# Antibody replacements against ferrous iron transport protein A

Target, bacterial ferrous iron transport protein A: MRNLTHGKLNTEYIIKAVETNDKELKEFLFTLGCYEGETVTIISILAENYVIAVKDARYSIDKDLAEVISI

Starting antibody Fv, numbered sequentially along each chain: VH: EVQLVESGGGLVQPGGSLRLSCAASGFSIRVFPIHWVRQAPGKGLEWVASILAYKGSTSYADSVKGRFTISADTSKNTAYLQMNSLRAEDTAVYYCARNDYKVGPGHFGNFLDYWGQGTLVTVSS VL: DIQMTQSPSSLSASVGDRVTITCRASQSISDALAWYQQKPGKAPKLLIYSADYLQSGVPSRFSGSRSGTDFTLTISSLQPEDFATYYCQQYYSTHLTFGQGTKVEIK

Backbone model:
């Protein structure tokens, strides 16, 4: 099973699921647009922080958050 | 709406201790990092500490490491700064501030989009 | 730690003037730089993030730019409400650092 940390830079992926039992983190990712069927792109990675593009915005998330996004 | 309210400042003697509180509303301090930033009278801003509660990550400025402890009670949506072994140079207004995840192209989030009003700590004999 | 050297430390200008404030990083920080405005007795307010992105609700007379490790905040036409102290802040590392501030006084 692949998650966002396995993705390549500047490649569009479709989110298959947000895999976590932490309801608060799942709801937070949903507010960014990180939910099933939505497109996500990794723009850059530094010190295990992932800058992602989702919808029309960009966010810096840590590896733990990126790991729960199945692609 | 997003609000941060600091409390717990006051007058304390050198070597003493104080605990500051940062009560947050309108967002979850478990998910959004919280920072403490201080400003000595007539001086500039100095970052002190940060916490990301959902993973328990903390970071400290060298000037306070070993003396200050940042913590959070997510059930109260409140962050704390425990200040021990206080010195005259710790005299400052202490602000808490929220870190936003939103960034521009190729950048990192750690800019502070909402700030509290500040609470004054005076360390004096 | 990454040092931020801000200049000038103060300036006086007239309403309508173009004002430029600079901040130099001691190393490359990419675009991980924010600018804050602080009025006397108040908390700082975010103006610009990612070197040149304007925060929501901030007037368009404020702009930011980057050239290498040199960052610039520009106020295209100074207004009376712009009397304040301005700070740059890098967030490239987890140890955040601020410039020492620039006090802008209306002549």
């Amino acid at each position: 099973m692949r998650n966002l940390t396995h993705g390549k830079l500047n490649t569009e992926y479709i989110i298959k699921a947000v895999e976590t039992n932490d309801k608060e983190l799942k709801e937070f990712l949903f507010t960014l647009g990180c939910y099933e069927g939505e497109t996500v792109t990794i723009i850059s990675i530094l010190a295990e922080n992932y800058v992602i593009a989702v919808k029309d915005a960009r966010y810096s998330i840590d590896k733990d958050l990126a790991e729960v996004i199945s692609i | 709406e997003v609000q941060l309210v600091e409390s717990g400042g006051g007058l304390v003697q050198p070597g003493g201790s104080l605990r500051l509180s940062c009560a947050a509303s309108g967002f979850s301090i478990r998910v959004f990092p919280i920072h403490w930033v201080r400003q000595a009278p007539g001086k500039g801003l100095e970052w002190v500490a940060s916490i990301l509660a959902y993973k328990g990550s903390t970071s400290y400025a060298d000037s306070v490491k070993g003396r200050f402890t940042i913590s959070a009670d997510t059930s109260k949506n409140t962050a704390y700064l425990q200040m021990n072994s206080l010195r005259a140079e710790d005299t400052a207004v202490y602000y808490c501030a929220r870190n936003d995840y939103k960034v521009g192209p190729g950048h990192f989030g750690n800019f502070l989009d909402y700030w509290g009003q500040g609470t004054l700590v005076t360390v004096s004999s | 730690d990454i040092q931020m050297t801000q200049s000038p430390s103060s300036l006086s200008a007239s309403v309508g003037d173009r004002v430029t404030i600079t901040c130099r990083a001691s190393q490359s920080i990419s675009d991980a730089l924010a600018w804050y405005q602080q009025k006397p007795g108040k908390a700082p307010k975010l103006l610009i993030y990612s070197a040149d992105y304007l925060q929501s609700g901030v007037p368009s007379r404020f702009s930011g730019s980057r050239s290498g490790t040199d960052f610039t905040l520009t106020i295209s036409s100074l207004q009376p409400e712009d009397f304040a102290t301005y700070y740059c802040q890098q967030y490239y590392s987890t140890h955040l650092t601020f410039g020492q501030g620039t006090k802008v006084e209306i002549k």

All structures and outcomes here are computed, and none has been confirmed by experiment.

## Heavy p.Lys55Pro + p.Tyr101Leu

Heavy Lys55 in CDR-H2 forms salt bridges with target Asp62 and Asp64. Heavy Tyr101 in CDR-H3 packs on target Phe28 and shares a backbone hydrogen bond with Ser60. What is the expected binding outcome?

Result: Greatly diminished binding is predicted. The mutant has no reliable pose. Losing a charge and an aromatic ring together may be responsible, and the starting design remains the incumbent.

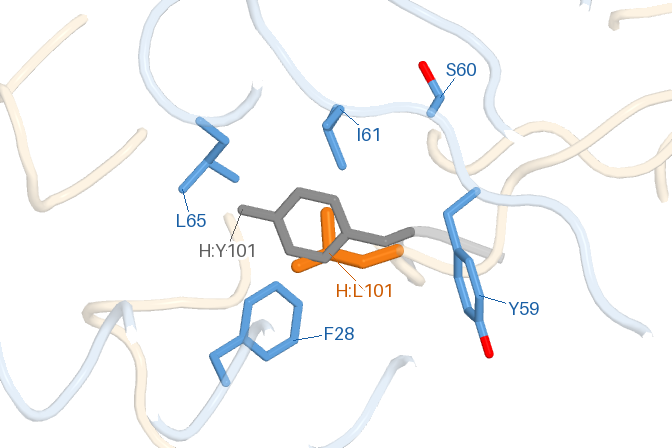
Heavy p.Tyr101Leu, overlaid on the incumbent's pose near target Phe28, Ser60 and Leu65, with the old side chain gray, the new one orange and target residues blue. Throughout, dashed lines are the polar contacts of just the one model drawn; a bond that most other predictions lack is treated as absent in the text.

## Heavy p.Phe32Tyr

Heavy Phe32 in CDR-H1 rests against target Phe28. Could adding a hydroxyl boost predicted affinity?

Result: No, binding is expected to stay about level. Tyrosine keeps the contact, and heavy Val31 gains one with target Leu25. The ring apparently suffices, and the incumbent stays.

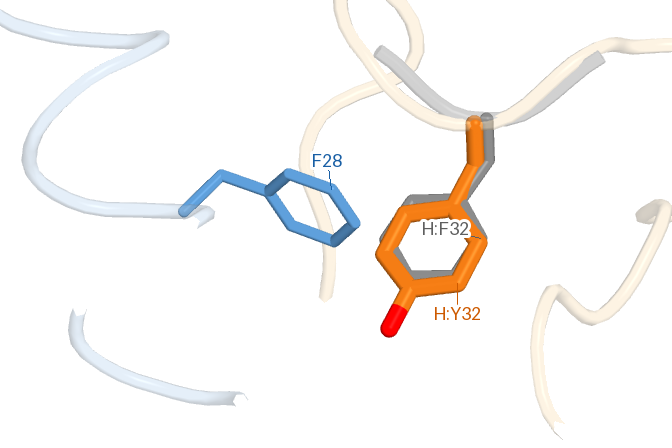
Heavy p.Phe32Tyr beside target Phe28.

## Heavy p.Asp100Ser

Heavy Asp100 in CDR-H3 has no steady target contact. Is the serine mutant predicted to bind more strongly than the incumbent?

Result: Yes, it is predicted to be stronger, and it becomes the incumbent. The contacts do not explain why: serine makes no steady contact either, and heavy Tyr54, Lys55 and Phe108 lose target Leu25, Asp64 and Leu46, respectively.

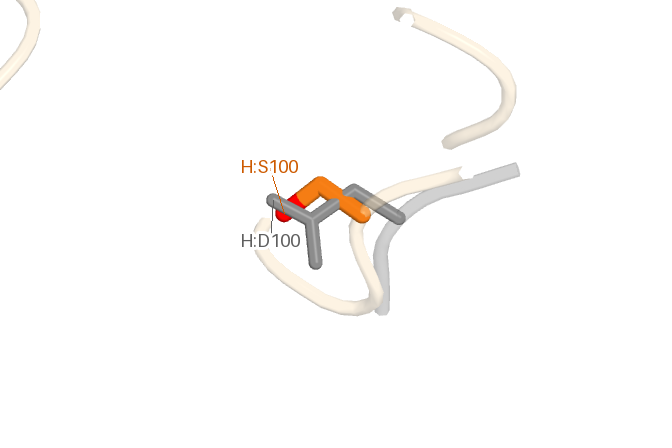
Heavy p.Asp100Ser, with no target residue close enough to draw.

## Heavy p.Arg30Gly + p.Tyr101Leu

Heavy Arg30 in CDR-H1 forms salt bridges with target Asp22 and Glu24, while heavy Tyr101 contacts target Phe28 and Ser60. How is binding expected to change?

Result: Predicted binding falls sharply, so neither replacement is kept. No dependable pose emerges. Glycine cannot pair with the acidic patch, which may compound the loss of the ring.

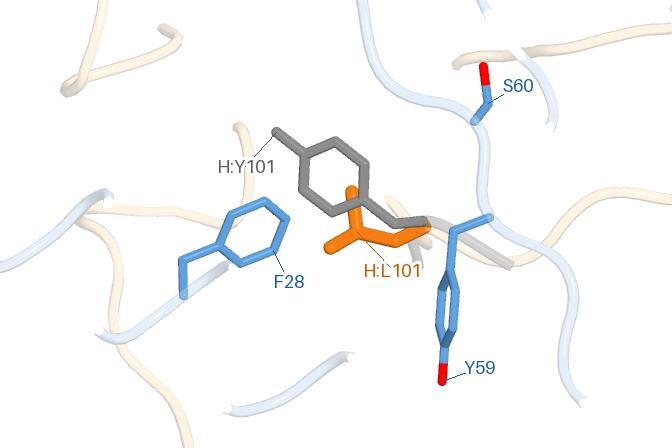
Heavy p.Tyr101Leu near target Phe28, Tyr59 and Ser60.

## Heavy p.Tyr101Leu

Here only heavy Tyr101 changes, at its contact with target Phe28 and Ser60. Could leucine alone boost predicted affinity?

Result: No, it is predicted to reduce binding, and the incumbent stays. Leucine keeps both contacts, but other residues shift, and heavy Arg30 loses its salt bridge to target Glu24. A broad ring may seat the antibody better. The milder decline suggests that removing Arg30 added to the previous mutant's loss.

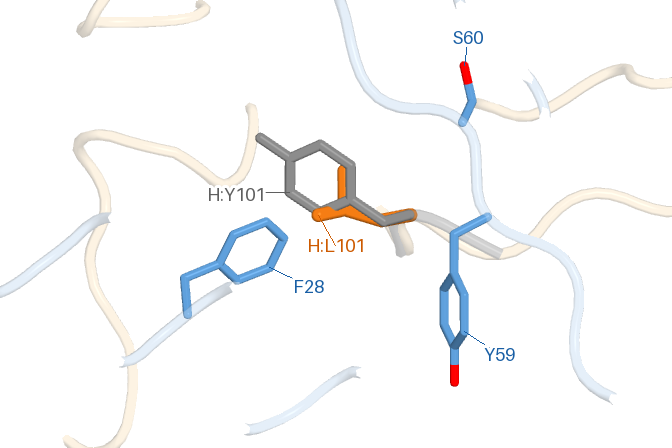
Heavy p.Tyr101Leu as a single replacement, near target Phe28, Tyr59 and Ser60.

## Heavy p.Lys55Tyr + p.Pro105Glu

Heavy Lys55 pairs with target Asp62, and heavy Pro105 in CDR-H3 grazes target Arg58. Is this mutant predicted to outdo the incumbent?

Result: No, it is modelled as far weaker and is dropped. Its pose is uncertain. The lost positive charge or a looser loop could each contribute.

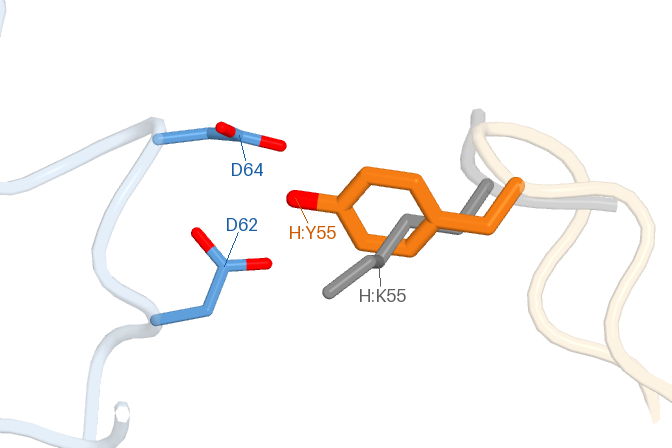
Heavy p.Lys55Tyr, overlaid on the incumbent's pose near target Asp62 and Asp64.

## Heavy p.Tyr54Arg + p.Val103Thr

Heavy Tyr54 in CDR-H2 hydrogen-bonds to target Asp62. Heavy Val103 in CDR-H3 packs along target strand residues Arg58, Tyr59 and Ser60, with a backbone hydrogen bond to Arg58. What is the expected binding outcome?

Result: Greatly improved binding is predicted, making this the incumbent. Heavy Arg54 forms a salt bridge with target Asp62 and packs on Leu65, while heavy Lys55 regains target Asp64. Threonine keeps valine's contacts and adds target Val51. Charge pairing and a closer fit are both plausible causes, but their shares cannot be separated.

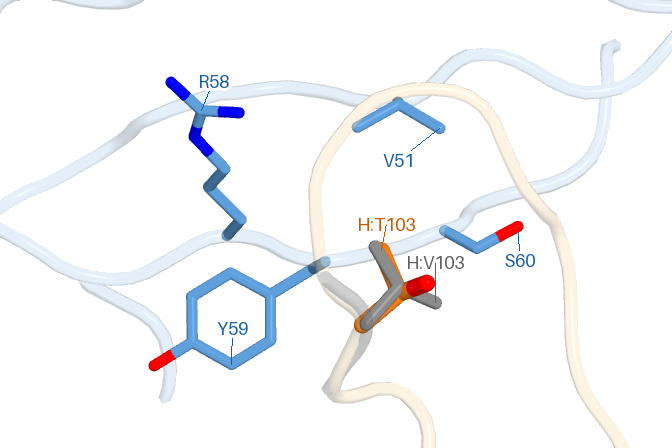
Heavy p.Val103Thr among target Val51, Arg58, Tyr59 and Ser60.

## Heavy p.Thr103Asp

Heavy Thr103 packs on target Val51, Arg58, Tyr59 and Ser60. Could aspartate boost predicted affinity?

Result: No, it is expected to reduce binding, so threonine stays. Only the backbone bond to target Arg58 survives. Despite that nearby positive charge, the site seems to favor packing over a carboxylate.

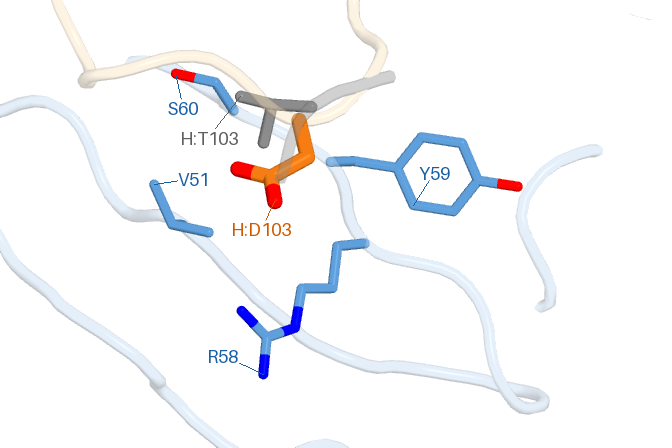
Heavy p.Thr103Asp near target Val51, Arg58, Tyr59 and Ser60.

## Heavy p.Tyr101Leu + p.Phe108Gln

Heavy Tyr101 now packs on target Leu65 as well as Phe28, and heavy Phe108 in CDR-H3 lies against target Leu46. Is this mutant a stronger predicted binder than the incumbent?

Result: No, it is predicted to be far weaker, and it is set aside. Leucine misses target Leu65, while glutamine leaves Leu46 and only brushes Asn49. Reduced hydrophobic packing at both sites probably contributes.

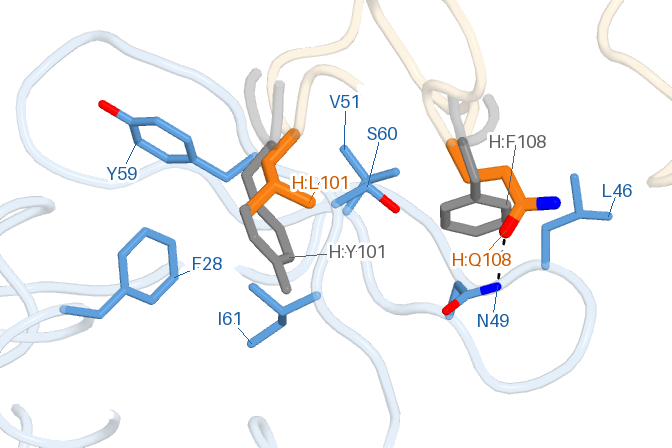
Heavy p.Tyr101Leu + p.Phe108Gln near target Phe28, Leu46, Asn49 and Ser60.

## Heavy p.Phe108Pro

Heavy Phe108 touches only target Leu46. What is proline expected to do to binding?

Result: Predicted binding improves, and this mutant becomes the incumbent. Proline packs on target Leu46, Asn49 and Val51. New hydrogen bonds link the heavy Gly106 backbone to target Ser44 and light Tyr53 to target Arg58. The compact, rigid ring may settle the loop closer to the strands.

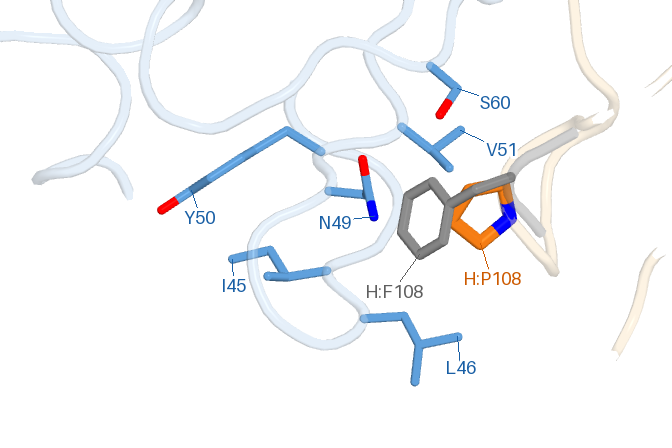
Heavy p.Phe108Pro near target Leu46, Asn49 and Val51.

## Heavy p.Thr103Leu

Heavy Thr103 sits between target Val51 and the strand from Arg58 to Ser60. Could a larger hydrophobic side chain boost predicted affinity?

Result: No, it is predicted to reduce binding greatly, so threonine remains. Leucine keeps the backbone bond but stops packing on target Arg58 and Tyr59. Heavy Pro105 and light Tyr53 lose hydrogen bonds to target Ser44 and Arg58, respectively. The site appears to suit the short, beta-branched shape of valine and threonine.

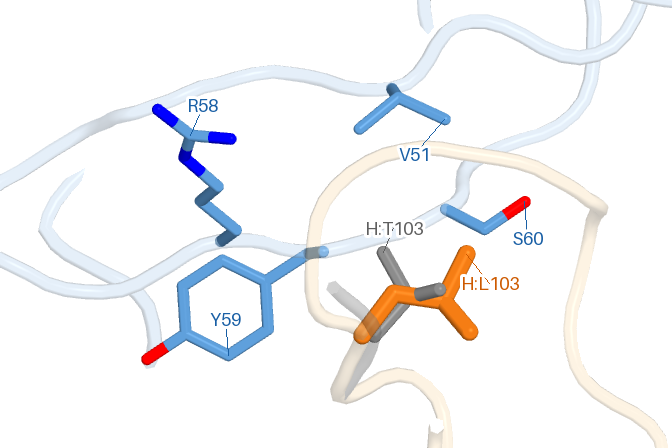
Heavy p.Thr103Leu among target Val51, Arg58, Tyr59 and Ser60.

## Heavy p.Val31Tyr

Heavy Val31 in CDR-H1 packs on target helix residues Glu24, Leu25 and Phe28. Is the tyrosine mutant predicted to bind more strongly?

Result: No, its computed binding is far weaker, and the incumbent holds. Tyrosine adds a hydrogen bond to target Asp22 and packing on Leu65. However, heavy Tyr101, Gly106 and His107 lose target Leu65, Ser44 and Leu46, respectively. The added bulk may displace CDR-H3.

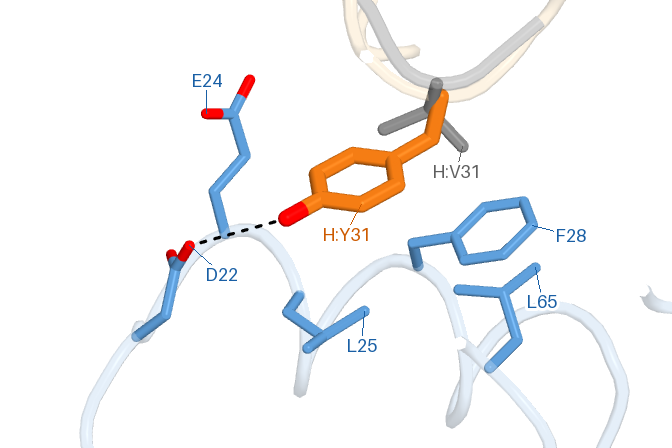
Heavy p.Val31Tyr near target Asp22, Glu24, Leu25, Phe28 and Leu65.

## Heavy p.Tyr101Val + p.Gly109Phe

Heavy Tyr101 spans target Phe28 and Leu65, while heavy Gly109 in CDR-H3 skims target Ser60. What is the expected binding outcome?

Result: Greatly diminished binding is predicted, so neither is kept. Valine and heavy Arg54 both lose target Leu65, and phenylalanine only grazes target Asn49. Contacts gained elsewhere do not compensate. Either the missing tyrosine ring or crowding at heavy 109 could be responsible.

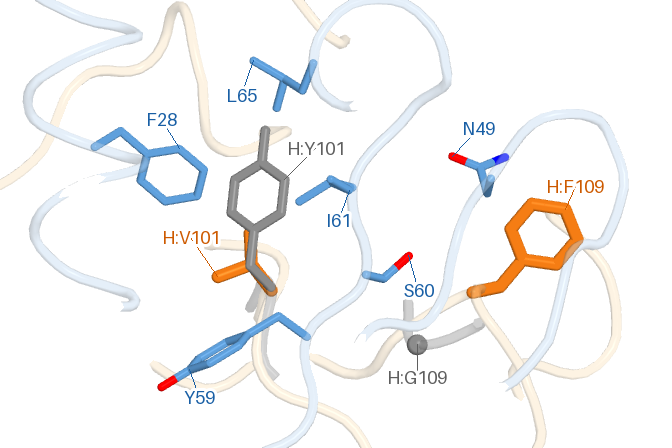
Heavy p.Tyr101Val + p.Gly109Phe near target Phe28, Asn49, Ser60 and Leu65.

## Heavy p.Gly106Ser + light p.His95Leu

Heavy Gly106 in CDR-H3 makes a backbone hydrogen bond to target Ser44. Light His95 in CDR-L3 has no steady target contact. Could this pair boost predicted affinity?

Result: Yes, it is expected to boost binding, and both join the incumbent. Serine only brushes target Ser44, and leucine has no steady contact. The interface therefore offers no explanation, and neither replacement can be credited alone.

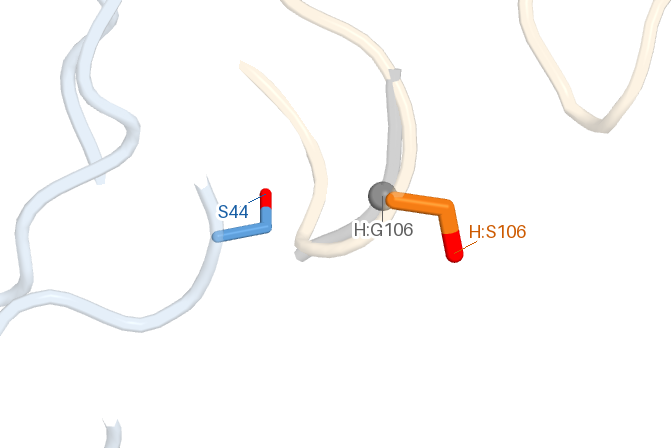
Heavy p.Gly106Ser beside target Ser44.

## Heavy p.Ser106Asn + light p.Tyr53Asn

Heavy Ser106 lightly touches target Ser44, and light Tyr53 in CDR-L2 hydrogen-bonds to target Arg58. Is this mutant predicted to surpass the incumbent?

Result: No, it is modelled as weaker and is dropped. Light Asn53 has no steady contact, perhaps being too short to reach. Heavy Asn106 grazes target Ser44 and Leu46, while heavy His107 and Pro108 lose target Leu46 and Val51, respectively. Either replacement could contribute.

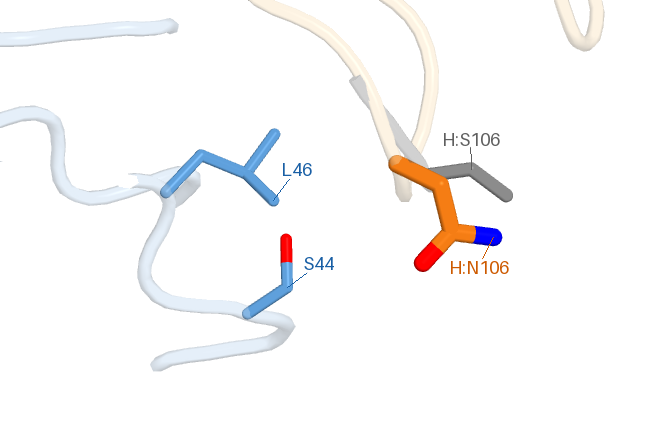
Heavy p.Ser106Asn near target Ser44 and Leu46.

## Heavy p.Lys55Arg

Heavy Lys55 forms a salt bridge with target Asp62. What is the expected outcome with arginine?

Result: Diminished binding is predicted, so lysine stays. Arginine pairs with target Glu48 and Asp64 instead, merely packing on Asp62, and heavy Pro105 loses its backbone bond to target Ser44. The new pairings may shift the antibody unfavorably.

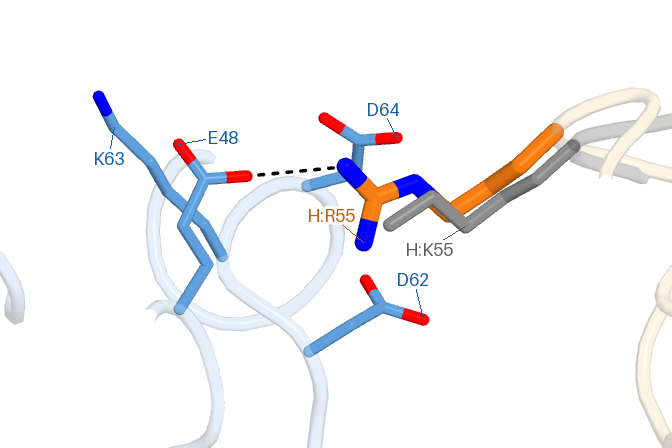
Heavy p.Lys55Arg near target Glu48, Asp62 and Asp64.

## What this target wants from a binder

The best design carries heavy p.Tyr54Arg + p.Asp100Ser + p.Val103Thr + p.Gly106Ser + p.Phe108Pro and light p.His95Leu. Its modelled interface is confident, and its predicted binding far exceeds that of the start.

Final sequence: VH: EVQLVESGGGLVQPGGSLRLSCAASGFSIRVFPIHWVRQAPGKGLEWVASILARKGSTSYADSVKGRFTISADTSKNTAYLQMNSLRAEDTAVYYCARNSYKTGPSHPGNFLDYWGQGTLVTVSS VL: DIQMTQSPSSLSASVGDRVTITCRASQSISDALAWYQQKPGKAPKLLIYSADYLQSGVPSRFSGSRSGTDFTLTISSLQPEDFATYYCQQYYSTLLTFGQGTKVEIK

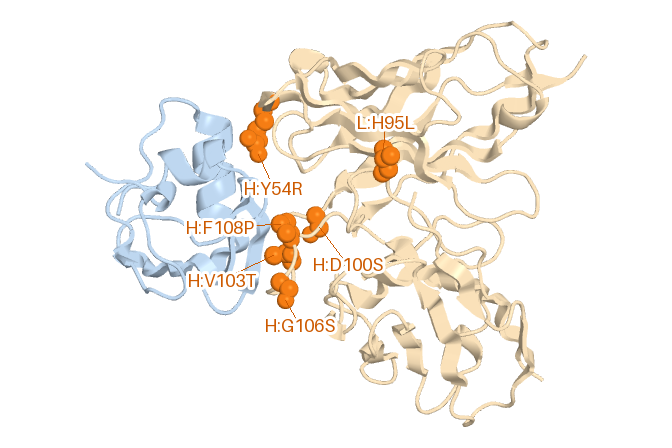
The whole final complex, with the target pale blue, the binder pale orange and side chains that differ from the start as orange spheres.

The predictions favor positive charge facing the target's acidic patches: heavy Arg30 at Asp22 and Glu24, and heavy Arg54 and Lys55 at Asp62. Around target Phe28, they favor a small heavy Val31, an aromatic ring at heavy 32, and heavy Tyr101, which also reaches target Leu65.

Along the strands, heavy 101 and 103 make backbone bonds to target Ser60 and Arg58. The favored side chains are a short, beta-branched one at heavy 103 and a compact proline at heavy 108, against target Leu46 and Val51. Light Tyr53 adds a bond to target Arg58. Heavy Ser100, and heavy Ser106 together with light Leu95, help for reasons the contacts do not reveal.

The predictions argue against tyrosine at heavy 31, arginine at heavy 55, aliphatic replacements at heavy 101, and leucine or aspartate at heavy 103. Extra contacts at one position are no guarantee of better predicted binding when CDR-H3 loses its hold elsewhere.